Reading an antibody interface on a Thalassobacter DUF6455 protein

The starting design was an antibody Fv, a pair of heavy-chain and light-chain variable domains, with no well-defined position on its target, a DUF6455 domain-containing protein from Thalassobacter. All structures and binding outcomes here came from computer prediction, and none was measured.

Target: MALGDPRLHQDLMNRMAEAQGFDLRAEEAKGTLSAGDTSDMLLRCRGCGDVGGCTKALDAGEVPETCNNESRWDALRAISRM

Starting design: VH: EVQLQESGAELMKPGASVKISCKATGYTYTNPFTEWIKQRPGHSLEWIGEIDVVYGNAYYNEKVKGKVTFTADASSNTAYMQLSSLTSEDSAVYYCARFIYGGEYWGQGTTLTVSS VL: DIELTQSPATLSVTPGDSVSLSCRASQSVSDSLHWYQQKSHESPRLLIKYADILASGIPSRFSGSGSGTDFTLSINSVETEDFGVYFCQQSDSESVTFGGGTKLDIK

Residues are numbered sequentially along each chain, not by an antibody convention.

The first variant carried heavy-chain I100L in CDR-H3, where Ile100 had no contacts that could be assigned. The swap left the predicted interaction essentially undisturbed. The placement stayed uncertain, as might be expected from exchanging similar hydrophobic side chains.

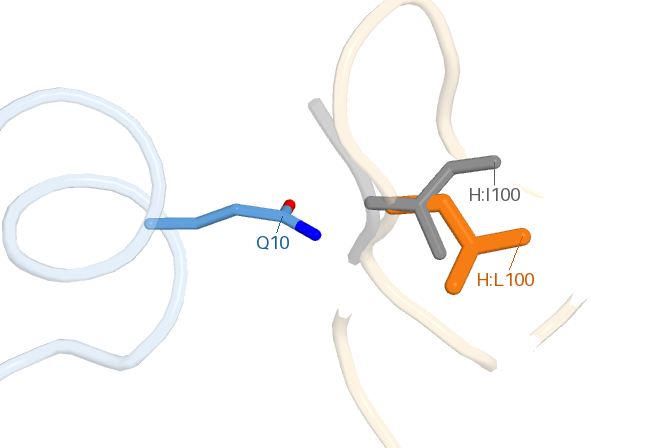
Heavy-chain I100L near target Gln10, with the old side chain gray, the new one orange and target residues blue. Dashes in these pictures mark polar contacts in a single prediction; only those that persist from model to model count as bonds in the text.

Next door, heavy-chain F99Y added a hydroxyl to Phe99, whose contacts were equally unknown. Benchmarked against the start, this variant ranked far higher for predicted binding and became the best design so far. The complex now had a defined arrangement, with Tyr99 against target Pro6 and Arg7. A polar tip probably suited this charged helix, although no hydrogen bond from it was evident at this stage.

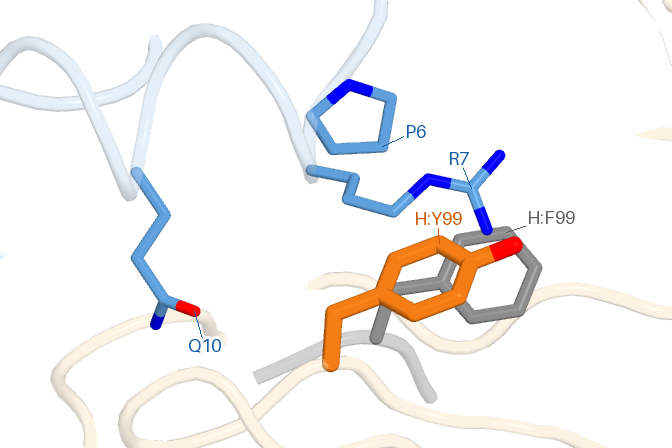
Heavy-chain F99Y with target Pro6, Arg7 and Gln10.

Heavy-chain Y101R replaced a CDR-H3 tyrosine that lay against target Arg25 and hydrogen-bonded to Glu28. The predicted effect on affinity was severely detrimental. Arginine only grazed target Gln10 and Asn14, though light-chain Tyr50 gained a hydrogen bond to target Asp5. The swap removed a flat packing surface and probably set like charges against each other near Arg25.

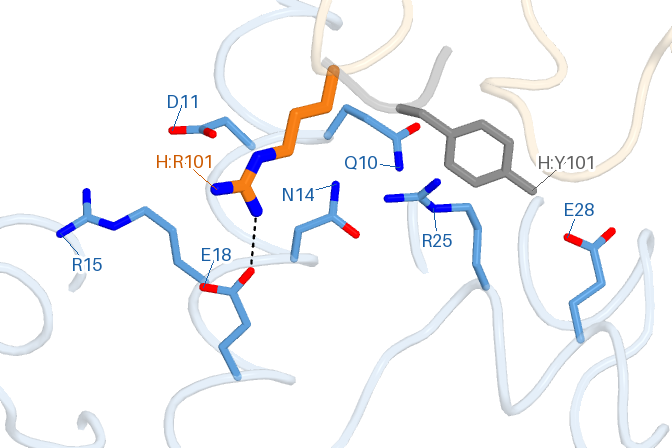
Heavy-chain Y101R with target residues including Gln10, Asn14, Arg25 and Glu28.

In CDR-H2, heavy-chain V54I lengthened a valine resting on target Ser39. With this swap, predicted binding stayed put. Isoleucine made the same contact, so the extra carbon apparently added little.

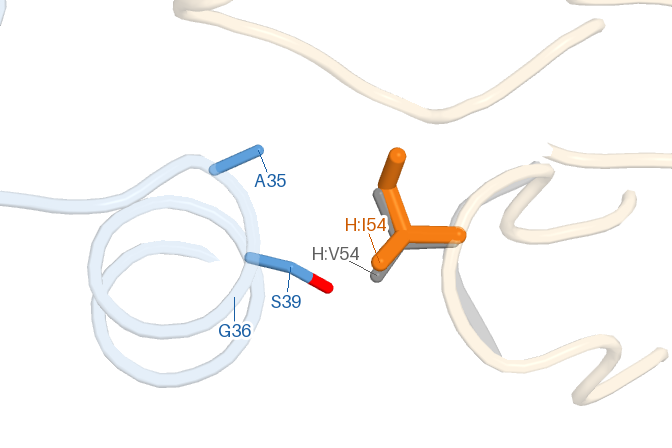
Heavy-chain V54I with target Ala35, Gly36 and Ser39.

Heavy-chain N31R, Y55F and Y101N came together. Asn31 had touched target Leu42, Tyr55 had covered Ser39 and hydrogen-bonded to Asp40, and Tyr101 had met Arg25 and Glu28. Due to these swaps, the modelled interaction was badly undermined. The binder no longer settled in one place. Losing the Tyr55 hydroxyl and the Tyr101 ring could both have mattered, but the effects could not be separated.

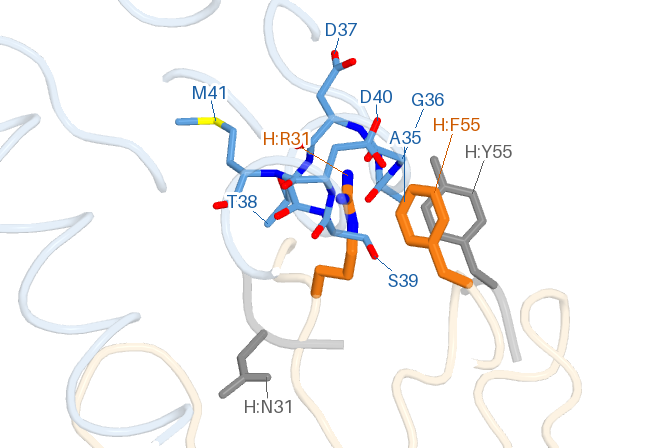
Heavy-chain N31R and Y55F laid onto the earlier design's pose, near target Ala35 through Met41.

Another variant combined heavy-chain Y29R, P32I and Y99F, whose old residues touched target Ala35, Ser39, and Pro6 and Arg7, respectively. It ranked far below the best design so far for predicted binding. Its position was again unresolved. Undoing F99Y was a plausible cause, though the two CDR-H1 swaps may have contributed.

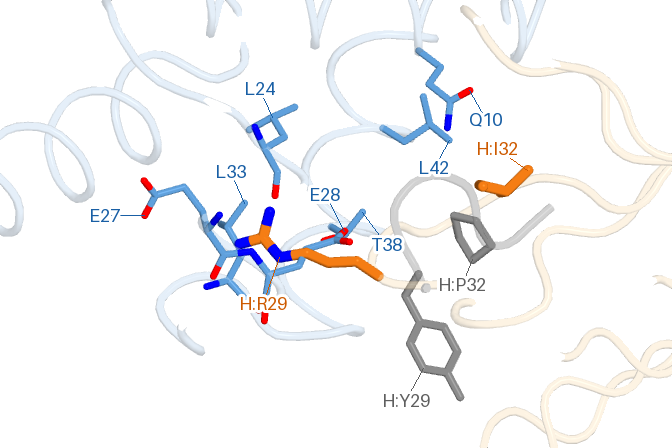
Heavy-chain Y29R and P32I laid onto the earlier design's pose, near target residues including Glu28, Thr38 and Leu42.

Heavy-chain D52N neutralized a CDR-H2 aspartate that hydrogen-bonded to target Ser39. The expected effect on affinity was detrimental. Asparagine kept the bond, while heavy-chain Tyr101 lost its bond to target Glu28 and picked up Asn14. A carboxylate may have been the stronger partner for serine, but the contacts did not settle the matter.

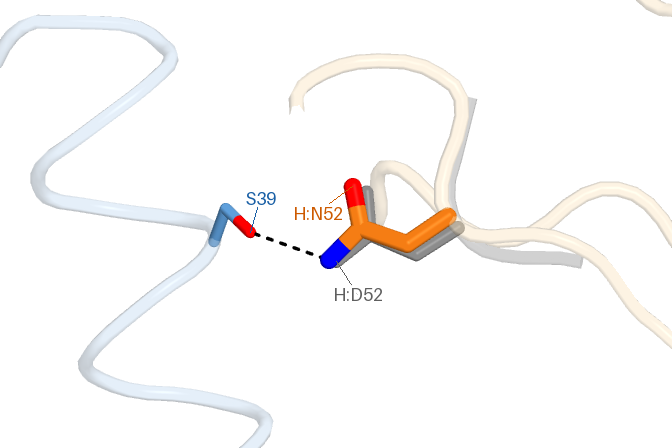
Heavy-chain D52N with target Ser39.

Heavy-chain P32S and G103K were then paired with light-chain K49H. Pro32 had rested on target Ser39, while Gly103 and the framework residue Lys49 had no lasting target contact. With these swaps, predicted binding went up, and all were carried forward. Ser32 hydrogen-bonded to target Ser39, His49 brushed Asp11, and Lys103 made no steady contact. Heavy-chain Tyr101 gave up its bond to target Glu28 and lay against Gln10 and Asn14, heavy-chain Tyr29 left Ala35, and light-chain Tyr50 bonded to Asp5. No single swap could take the credit, but the Glu28 bond appeared dispensable.

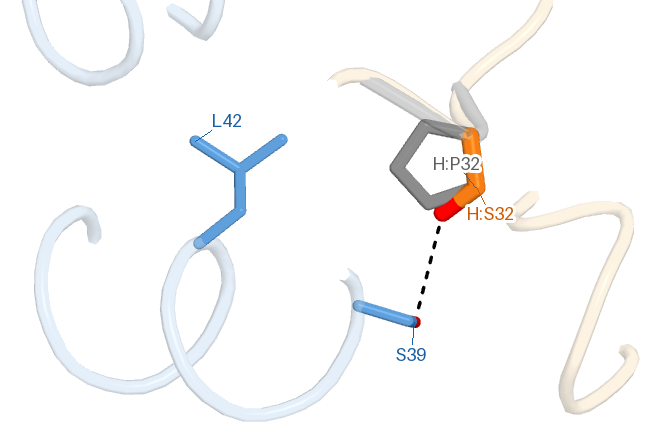
Heavy-chain P32S with target Ser39 and Leu42.

Light-chain Y50S shortened that CDR-L2 tyrosine, which touched target Leu8 as well as Asp5. Due to Y50S, the predicted interaction was reinforced, giving a new best design so far. Serine hardly reached Leu8, but light-chain His34 now bonded to target Asp5, light-chain His49 met Arg7, and heavy-chain Tyr99 met Gln10. Heavy-chain Tyr101 lost its packing on Gln10, and heavy-chain Glu104 lost a salt bridge to target Arg7. Removing the ring probably let its neighbors approach the target, a reminder that a residue can make contacts and still be in the way.

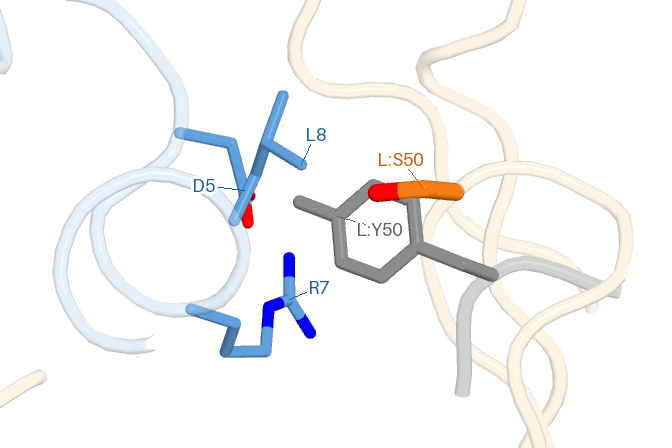
Light-chain Y50S with target Asp5, Arg7 and Leu8.

Heavy-chain S32Y enlarged a serine that by now only skimmed target Gln10 and Leu42. Benchmarked against the best design so far, it ranked far lower for predicted binding. Tyr32 hydrogen-bonded to target Asp11 and touched Asn14, but the whole binder sat differently. The earlier arrangement probably had no room for the ring.

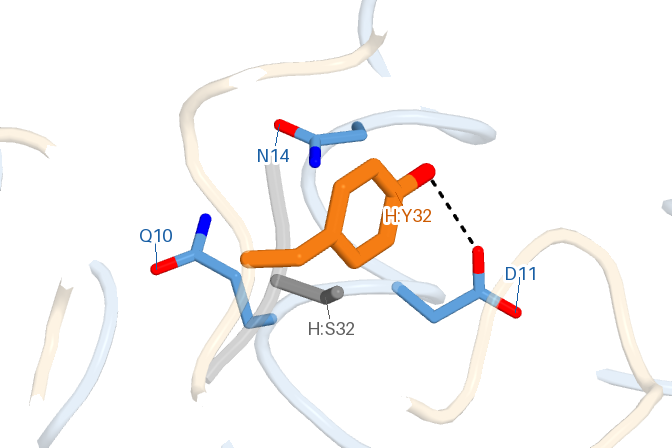
Heavy-chain S32Y with target Gln10, Asp11 and Asn14, the old binder laid onto the new pose.

Heavy-chain F33L altered a CDR-H1 ring lying against target Leu42 and Arg46. No real effect on affinity was predicted, and Phe33 stayed. Leucine touched target Pro6 instead. Heavy-chain Tyr55 traded a backbone bond with target Gly36 for packing on Leu43, and the Glu104 bridge to Arg7 returned. An aromatic ring seemed optional here.

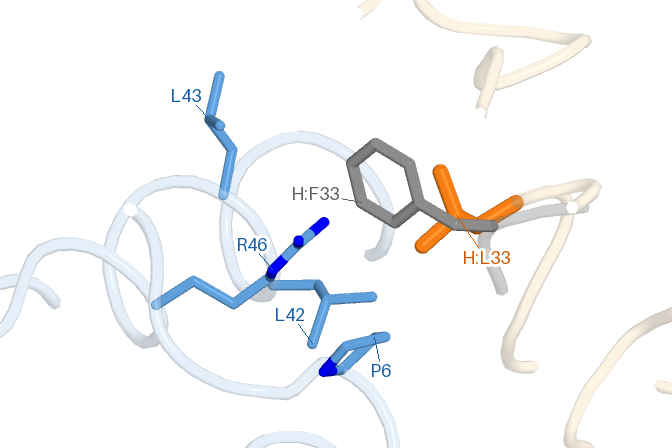
Heavy-chain F33L with target Pro6, Leu42, Leu43 and Arg46.

Heavy-chain Y29K, E50T and Y55K followed. Tyr29 had lightly touched target Glu28 and Thr38, Glu50 had formed a salt bridge with Arg46, and Tyr55 had lain along Gly36, Ser39 and Asp40, hydrogen-bonding to the first and last. With these swaps, predicted binding fell sharply. Lys29 touched Glu28, Lys55 formed a salt bridge with Asp40, and Glu104 regained Arg7, but Thr50 had no steady partner. The new charge pairs apparently did not make up for what was lost.

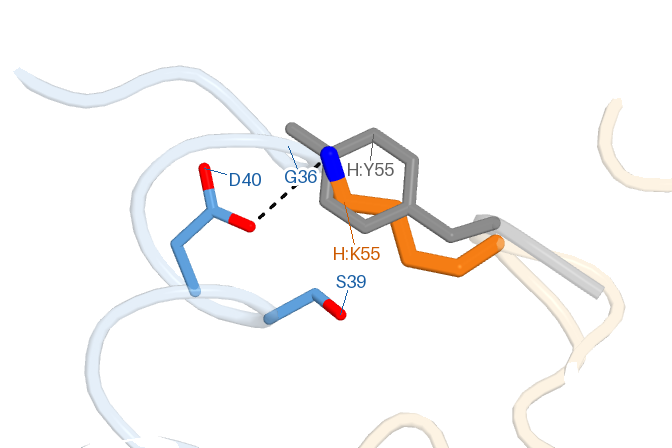
Heavy-chain Y55K with target Gly36, Ser39 and Asp40.

Heavy-chain I100L was tried again, now that Ile100 sat just within reach of target Gln10. The modelled interaction was largely undisturbed. Leucine made the same faint contact, and heavy-chain Thr30 picked up target Thr38. Position 100 seemed to contribute little directly.

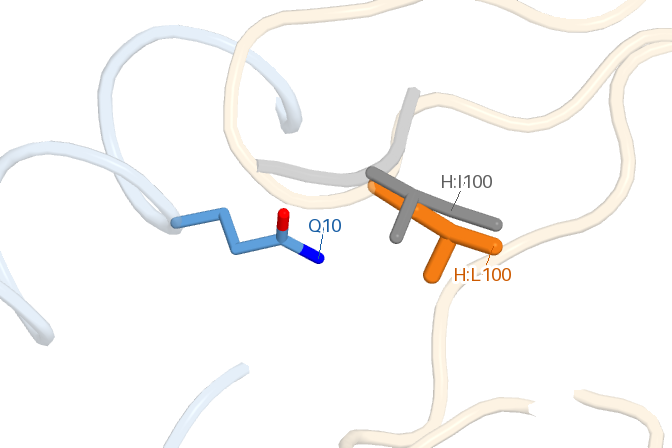
Heavy-chain I100L with target Gln10.

Heavy-chain E50T, on its own, removed the CDR-H2 carboxylate paired with target Arg46. This variant ranked far lower for predicted binding than the best design so far. Threonine made no lasting contact, and the binder shifted. Heavy-chain Tyr55 left target Ser39, Tyr99 lost its hydrogen bond to Asp11, and Tyr101 lost its backbone bond to Gln10, although Glu104 recovered Arg7. The Arg46 bridge probably held several loops in register, and its loss could have accounted for the earlier combination containing E50T.

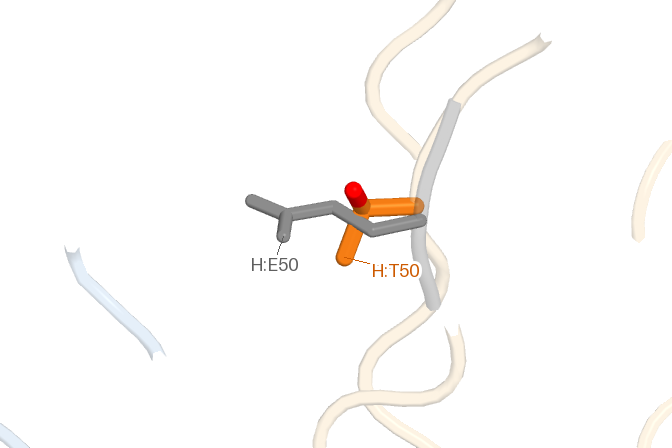
Heavy-chain E50T, with the old binder laid onto the new pose and no target residue near enough to draw.

Heavy-chain N31Q, F33D and V54S changed an asparagine bonded to target Ser39, the ring on Leu42 and Arg46, and a valine on Ala35 and Ser39. Little effect on affinity was expected from the model, and the swaps were not kept. Gln31 touched target Gln10, Asp33 formed a salt bridge with Arg46, and Ser54 retained Ala35. The Glu104 bridge reappeared, while the bonds from heavy-chain Tyr55 to Gly36 and Tyr101 to Gln10 disappeared. Gains and losses may have cancelled.

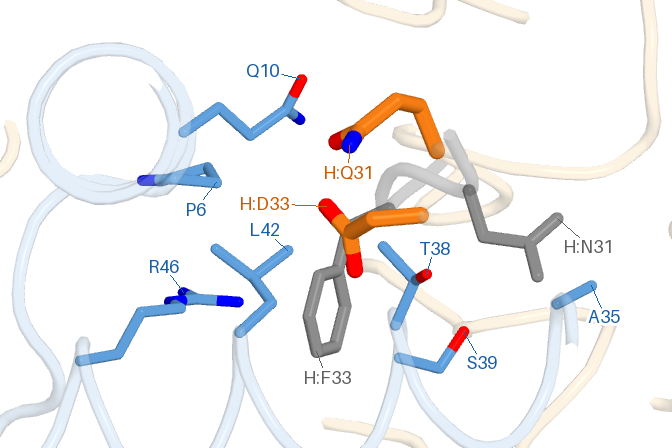
Heavy-chain N31Q and F33D with target residues including Gln10, Ser39, Leu42 and Arg46.

Heavy-chain F33Y added a hydroxyl to the same ring on target Leu42 and Arg46. With this swap, predicted binding went down. Tyrosine kept Leu42 but lost Arg46, and Glu104 again paired with Arg7. Since leucine, and aspartate in combination, had been tolerated, extra length was a likelier problem than polarity.

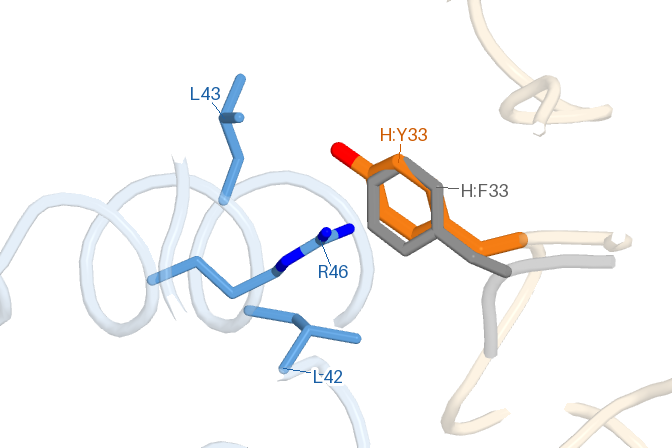
Heavy-chain F33Y with target Leu42, Leu43 and Arg46.

Heavy-chain T30Q lengthened a CDR-H1 residue whose backbone hydrogen-bonded to target Glu28. Due to T30Q, the predicted interaction was undermined. Glutamine touched target Gln10 and Thr38 and bonded to Asn14, but the Glu28 bond was gone and heavy-chain Tyr99 no longer packed against Asp11. The longer side chain may have disturbed the fit of CDR-H3.

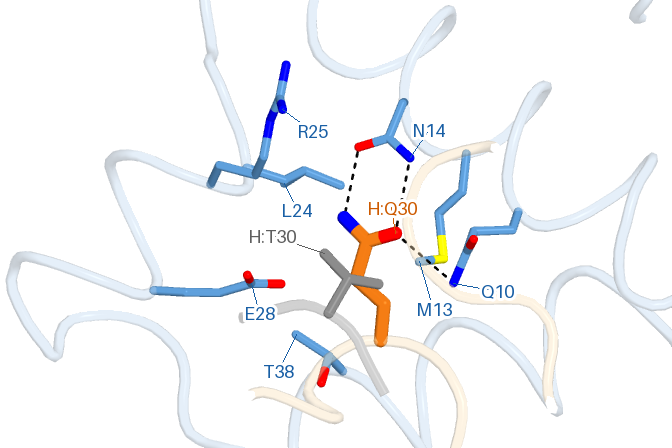
Heavy-chain T30Q with target residues including Gln10, Asn14, Glu28 and Thr38.

The best design overall carried heavy-chain P32S, F99Y and G103K with light-chain K49H and Y50S. It had a confidently modelled interface and ranked far above the start for predicted binding.

Final design: VH: EVQLQESGAELMKPGASVKISCKATGYTYTNSFTEWIKQRPGHSLEWIGEIDVVYGNAYYNEKVKGKVTFTADASSNTAYMQLSSLTSEDSAVYYCARYIYGKEYWGQGTTLTVSS VL: DIELTQSPATLSVTPGDSVSLSCRASQSVSDSLHWYQQKSHESPRLLIHSADILASGIPSRFSGSGSGTDFTLSINSVETEDFGVYFCQQSDSESVTFGGGTKLDIK

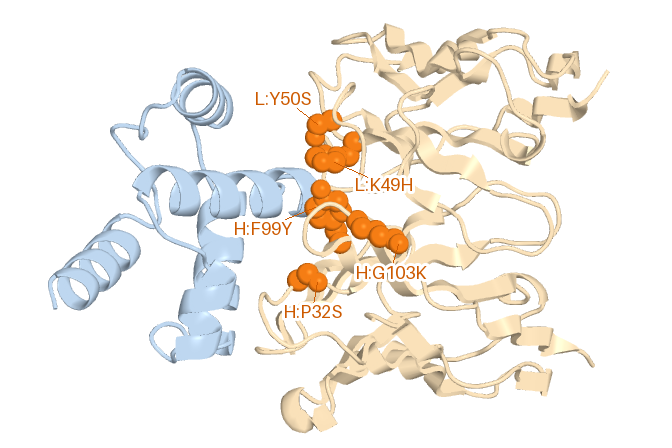
The final complex, with the target pale blue, the binder pale orange and side chains that differ from the start as orange spheres.

For this target, the predictions favored three heavy-chain anchors: Tyr99 against target Arg7, Gln10 and Asp11, Tyr101 against Asn14 and Arg25, and an acidic Glu50 opposite Arg46. Heavy-chain Tyr55 also covered target Gly36 through Asp40, though it was never changed alone. On the light chain, they favored a small residue at position 50, with polar neighbors supplying hydrogen bonds to the target: His34 and Ser91 to Asp5, His34, Tyr36 and Gln89 to Arg7, and His49 to Asp11.

Heavy-chain positions 54 and 100 tolerated conservative swaps, and 33 accepted leucine. The predictions disfavored heavy-chain glutamine at 30, tyrosine at 32 or 33, arginine at 101, and loss of the acid at 50 or 52. New contacts, even salt bridges, did not by themselves raise predicted binding, and the overall fit seemed to matter more.